# Nanobody variants against a SiaC family protein

The target is a SiaC family regulatory phosphoprotein domain-containing protein from Pseudomonadota.

Target sequence: MEKFYLAATNNTPEVDFDFPQRRLSLKGESYPESAAAFYGDILTKTNAFLDTLDQEKIDVSIQLLYFNSSSTKMLFSFFEMLYQAAEAGNAVRLDWYHDVDDETILEFGLELAEDFPAIEFHAHAVE

Starting nanobody, numbered sequentially rather than by an antibody scheme: QVQLQESGGGLVQPGGSLRLSCAASGFTFSSYAMNWVRQAPGEGREWVSSIFKRINRAYYADSVKGRFTIARDNVKNTLYLLMDSLKSDDTAVYYCARARFIAPEILEGFDSWGQGTQVTVSS

A model of the two together, with the target as the first chain:
């Protein structure tokens, strides 16, 4: 499956999905005009990729400075797909980056870790 | 090629129960999240319930929580909706849908739909 890259815009994150290397990265801010339009193809590709894996290691890096409520719903779908893959026997590592001063982003990440315990969750404070 | 065929609808009294089935063919059923959506007369489509593919994690609209149960049988390629404590407000055509992705209350992830089965709750 080929690499999938979208450059960041003012209101959408950089998407750097290196499927051959099993590294998935989202970075920036997320408040697209239509969350379903922006994330729909991303989620479809992610689901297809995860279905090809059999006891593989997947590294996921999320560094979102801000995301709105509609993006939260789409991110839920993304994390549920990762959780399904982890429960199927893959080693899924999630590196969650938050501004050291942003308790809201950190708390969202900690709630994800609690909801999806098969995912190996690591929070990272950045300045 | 993707085919979804609902069955099990009918007329039932308030407080009654029904089991809906959706027979799936033309795709690898176990590889997709599956959904129930309903449409009451003169209304838009309303998401009812979703079930994920590998882990039977299920989600429900608030209006049906505690009364409806979604289930799937990946051997028979069949999706179910067990409806208990039915109310007149549950009267609708019920559709089975396949998802590219599931996001709560968002129907844009659904790419294949059945023809629907009528459920009527009337005294």

All structures and binding effects described here are computed, not measured.

## Mutant 1: F52T

Of the starting design, which is the initial reference, and the F52T mutant, neither is predicted to be the better binder. The smaller threonine in CDR2 still rests against target E80. Binder F101 gains contact with target T44 and N47, while binder R54 loses Q84 and A88, changes that may offset each other. The edit is not retained.

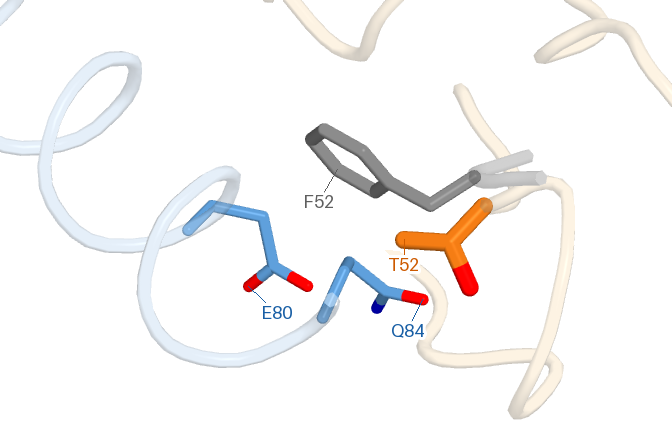
F52T near target E80 and Q84, with the old side chain gray, the new one orange and target residues blue. Only one of the repeated predictions is pictured each time, with dashes for its possible hydrogen bonds; only those that persist from model to model count as bonds in the text.

## Mutant 2: R100L

The predicted affinity of R100L is lower than that of the reference. In CDR3, R100 hydrogen-bonds to target T44, which a leucine side chain cannot do. That loss may matter in this background, but the mutant cannot be placed reliably on the target.

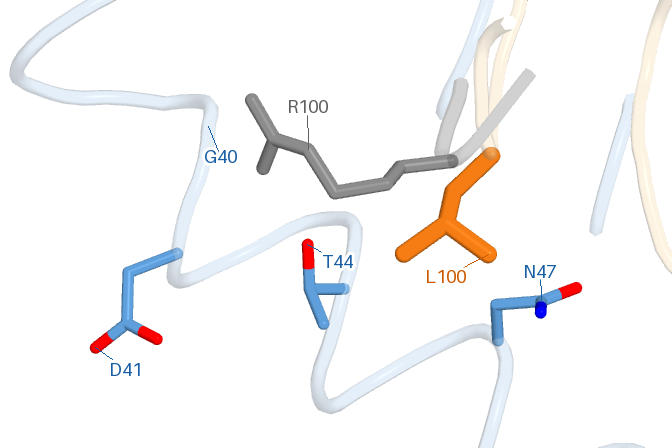
R100L with target G40, D41, T44 and N47.

## Mutant 3: R57W

In this model, R57W appears to leave the nanobody worse at binding. R57 in CDR2 forms a salt bridge with target E80 and lies against Y83. A rigid, neutral indole may substitute poorly for the flexible cation, although the mutant's binding mode is uncertain.

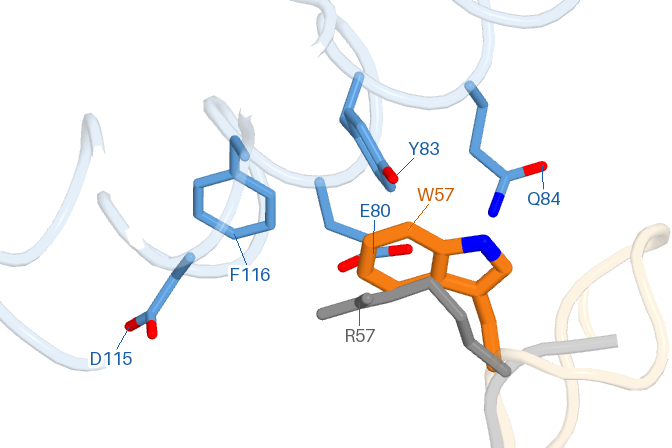
R57W laid onto the reference pose, with target E80, Y83, Q84, D115 and F116.

## Mutant 4: Y59K/I106L

If Y59K/I106L were made, binding would be expected to suffer. Binder Y59 touches target F76 and hydrogen-bonds to E80, while binder I106 meets target K73. Lysine removes the aromatic ring and leucine moves a side-chain branch, but no dependable complex emerges and neither edit can be singled out.

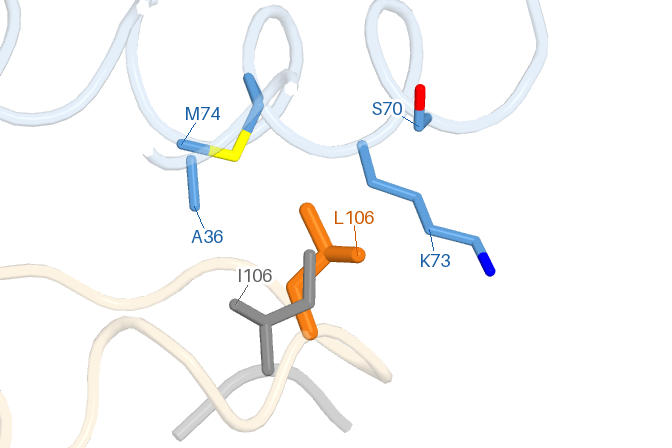
I106L with target A36, S70, K73 and M74.

## Mutant 5: E108A

Between the reference and E108A, the better predicted binder is the reference. Binder E108 leans on target A36 without forming a salt bridge to the target. Alanine may be too short to keep that contact, though the mutant's placement is unresolved.

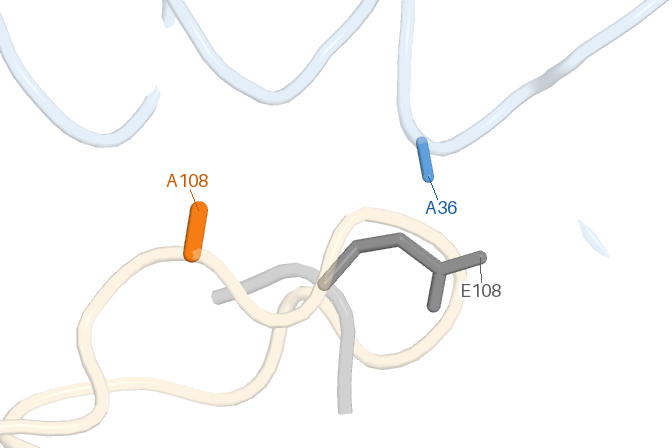
E108A beside target A36.

## Mutant 6: I55W/F101V

The computed affinity of I55W/F101V falls below that of the reference. Binder I55 sits against target Y83, Q84 and E87, and binder F101 covers target G40, L43 and M74. Tryptophan could crowd the former site and valine could underfill the latter, but without a trustworthy structure both ideas remain conjecture.

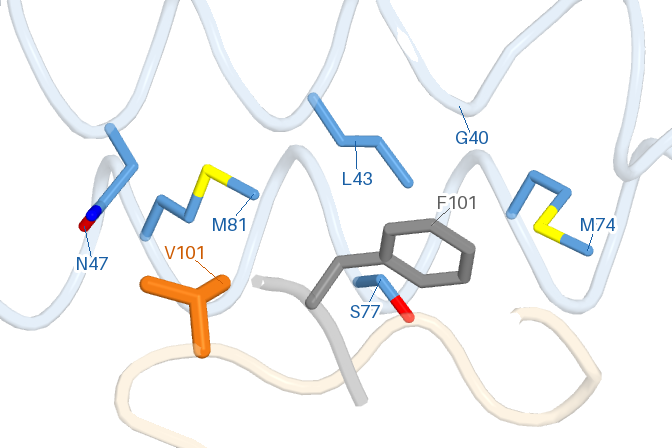
F101V with target G40, L43, N47, M74, S77 and M81.

## Mutant 7: A103D/I106Q

As modelled, A103D/I106Q makes the nanobody a poorer binder. Binder A103 only grazes target K73 and M74, and binder I106 rests on K73. Both edits put polar groups where burial may be costly, although the new contacts cannot be assigned. The starting design remains the reference.

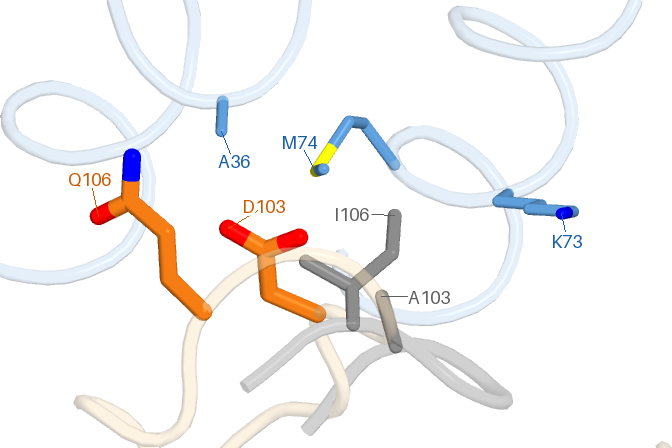
A103D/I106Q with target A36, K73 and M74.

## Mutant 8: R100L/I106V/G109L

With R100L/I106V/G109L, binding would be expected to improve greatly. Binder G109 has no steady partner, whereas L109 reaches target A36 and M74. Binder V106 keeps target K73 and adds M74, while L100 gives up the hydrogen bond to target T44.

Because R100L alone is unfavorable, the gain plausibly comes from nonpolar packing at binder positions 106 and 109, though neither is isolated. This mutant becomes the reference.

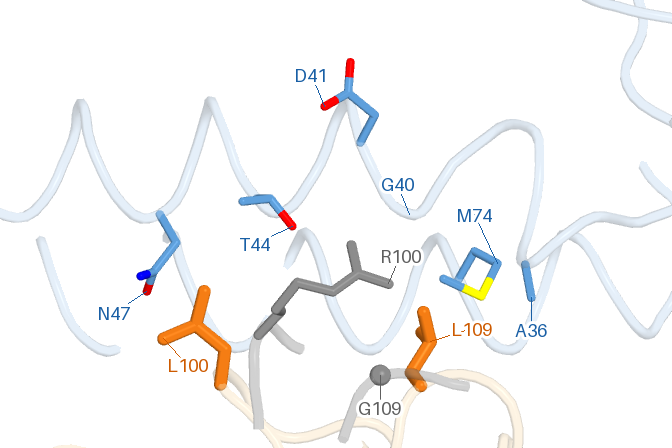
R100L and G109L with target A36, G40, T44, N47 and M74.

## Mutant 9: R57Y/A103N/P104T

Of the reference and R57Y/A103N/P104T, the reference is predicted to bind far better. Binder R57 pairs with target E80, contacts Y83 and F116, and hydrogen-bonds to the D115 backbone. Y57 instead meets target F76, E111 and D115, binder T104 bonds to target K73, and the whole nanobody shifts. The new hydrogen bonds apparently do not repay the loss of the earlier fit.

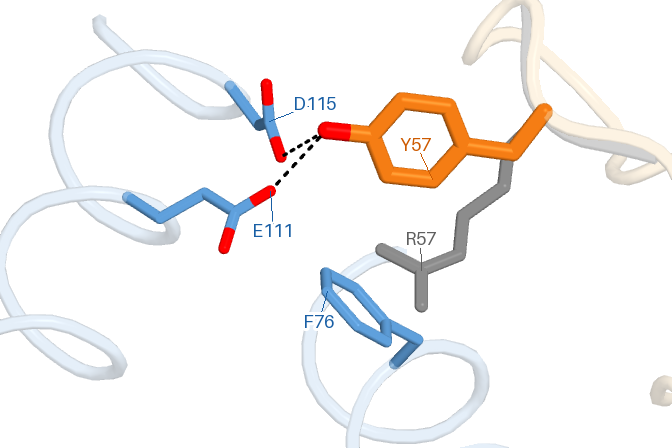
R57Y with target F76, E111 and D115, the old binder laid onto the new pose.

## Mutant 10: I55G/L109Y

The predicted affinity of I55G/L109Y is higher than that of the reference. Binder Y109 preserves contact with target A36 and M74, extends to G40, and hydrogen-bonds to the backbone of A36 and G40. Its ring and hydroxyl seem suited to a helix where small residues leave the backbone accessible.

Binder G55 loses isoleucine's contacts with target Q84 and E87, but its neighbors R54 and N56 now hydrogen-bond to Q84. Either edit may contribute, and both are carried forward.

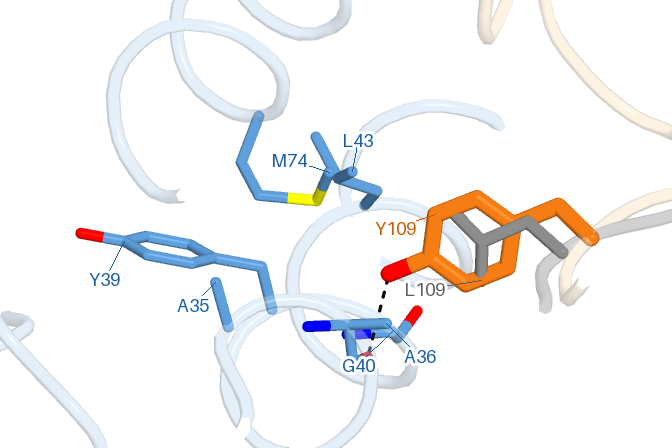
L109Y with target A36, Y39, G40, L43 and M74.

## Mutant 11: R57E/F101V/P104L

In this model, R57E/F101V/P104L leaves the nanobody much worse at binding. Binder E57 keeps target Y83 but loses E80, D115 and F116, and its charge is probably unwelcome near those acidic side chains. Binder V101 retains target M81 but not L43, while L104, like proline, touches target F76. Charge reversal and reduced nonpolar coverage may both contribute.

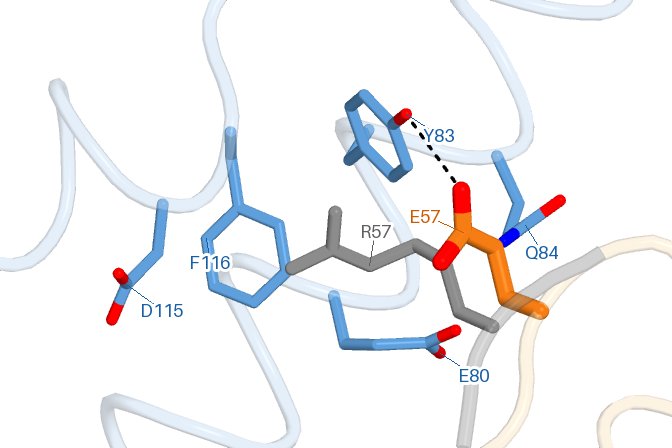
R57E with target E80, Y83, Q84, D115 and F116.

## Mutant 12: A103R/V106I/Y109I

If A103R/V106I/Y109I were made, predicted binding would be severely compromised. Isoleucine lacks the ring and hydroxyl of binder Y109, and the other edits add bulk near target K73, M74 and S77. Lost hydrogen bonds and crowding are possible causes, but the modelled complex is too uncertain to distinguish them.

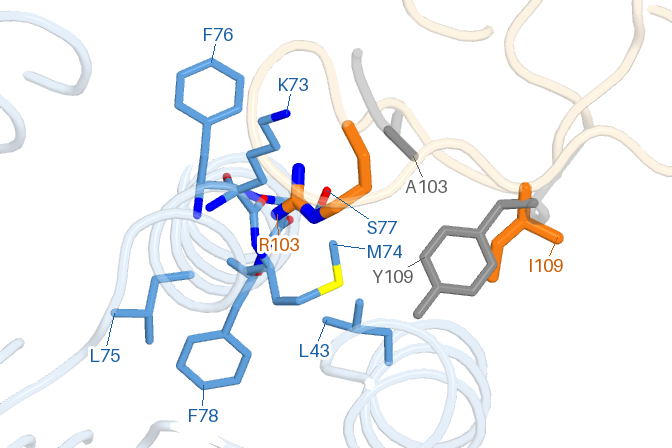
Y109I and A103R laid onto the reference pose, with target L43, K73, M74, F76 and S77.

## Mutant 13: F52T

Of the current reference and its F52T mutant, the mutant is by far the better predicted binder. Threonine touches target Q84, as phenylalanine does. Binder F101 gains target S77, and binder R57 loses its salt bridge to target E80. These changes do not readily explain so large a gain. The same edit is about neutral in the starting design, so its value depends on the surrounding sequence. This mutant becomes the reference.

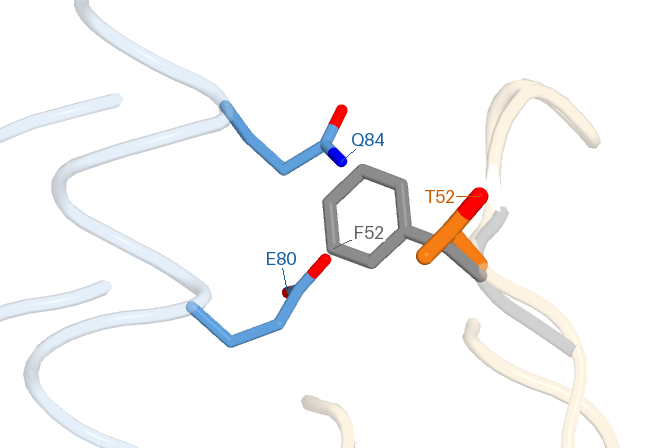
F52T with target E80 and Q84.

## Mutant 14: A99S/L100P/Y109L

The computed affinity of A99S/L100P/Y109L is about the same as that of the reference. Binder L109 keeps target A36 and M74 but forfeits tyrosine's hydrogen bonds. Binder P100 trades packing against target T44 and N47 for a backbone hydrogen bond to N47, and S99 makes no lasting contact. Gains and losses may cancel, and the reference is kept.

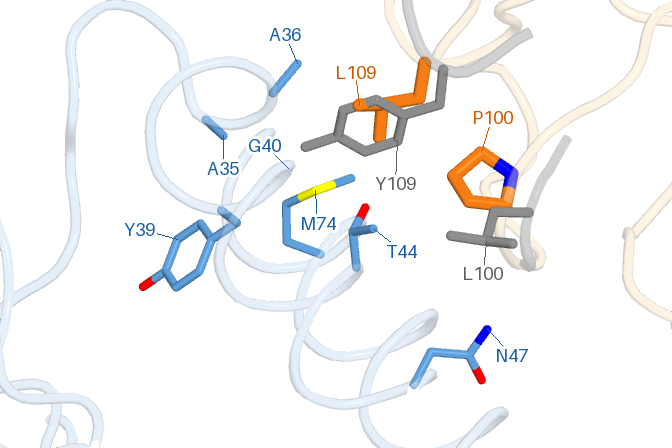
Y109L and L100P with target A36, G40, T44, N47 and M74.

## Mutant 15: R54Q/I102F

As modelled, R54Q/I102F makes the nanobody a far weaker binder. Binder Q54 only brushes target Q84, to which arginine hydrogen-bonds. Binder F102 keeps the backbone bond to target S77 and contact with E80, but nearby L100 and F101 lose target T44 and S77, respectively. The missing hydrogen bond or a loop disturbed by the ring could be responsible. The salt bridge from binder R57 to target E80 returns without rescuing the mutant.

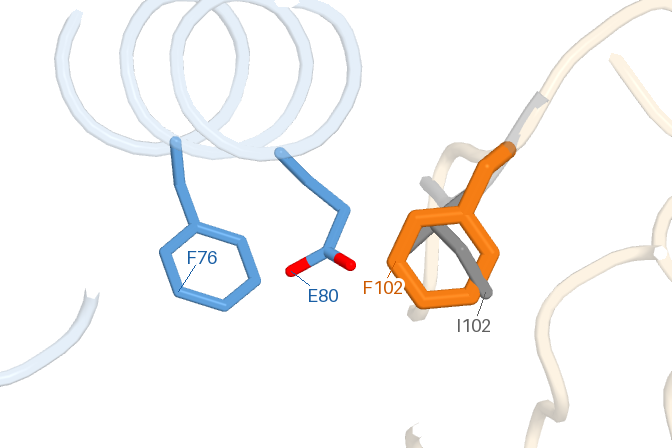
I102F with target F76 and E80.

## Mutant 16: A103S

If A103S were made, binding would be expected to stay essentially unchanged. Serine, like alanine, only skims target S77, and its hydroxyl gains no hydrogen bond to the target. The edit is not retained.

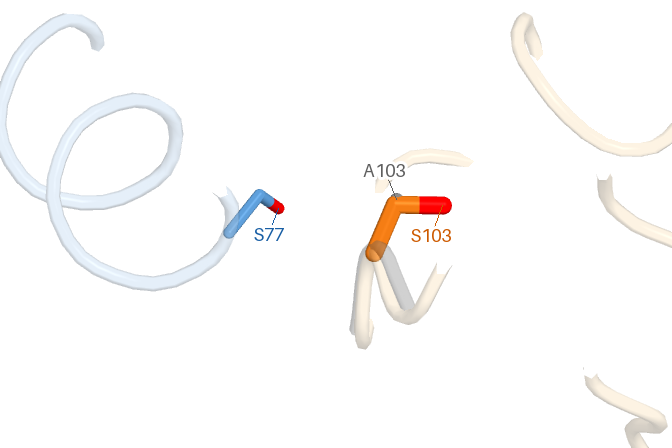
A103S beside target S77.

## Final design: F52T/I55G/R100L/I106V/G109Y

The best design overall is mutant 13. It has a confidently modelled interface and is predicted to bind far better than the start.

Final sequence: QVQLQESGGGLVQPGGSLRLSCAASGFTFSSYAMNWVRQAPGEGREWVSSITKRGNRAYYADSVKGRFTIARDNVKNTLYLLMDSLKSDDTAVYYCARALFIAPEVLEYFDSWGQGTQVTVSS

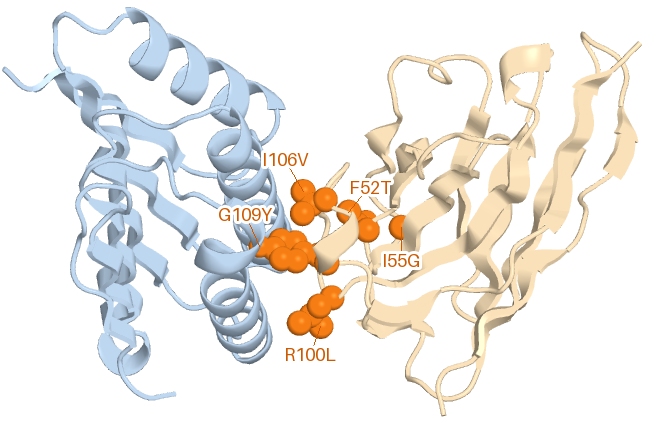
The final complex, with the target pale blue, the binder pale orange and side chains that differ from the start as orange spheres.

## What the predictions favor

On this largely helical site, the predictions favor a CDR3 that covers target A36, G40, L43, M74 and M81 with mostly nonpolar side chains. The best designs have tyrosine or leucine at binder position 109, valine at 106, phenylalanine at 101 and a small residue at 103. Around these, the backbone of binder I102 bonds to target S77, binder E105 pairs with target K73, and binder E108 rests on target A36.

In CDR2, they favor R57 against target Y83, D115 and F116, although its salt bridge to E80 appears dispensable. Binder Y59 serves target F76 and E80, binder K53 pairs with target D51, and binder R54 and N56 hydrogen-bond to target Q84. Threonine at binder position 52 helps in the presence of the other retained edits.

The predictions disfavor R57W, E108A and, in the starting background, R100L alone. An acid at binder position 57, valine at 101, larger or charged residues at 103 and the R54Q/I102F pair also look best avoided, though that evidence comes only from combined edits.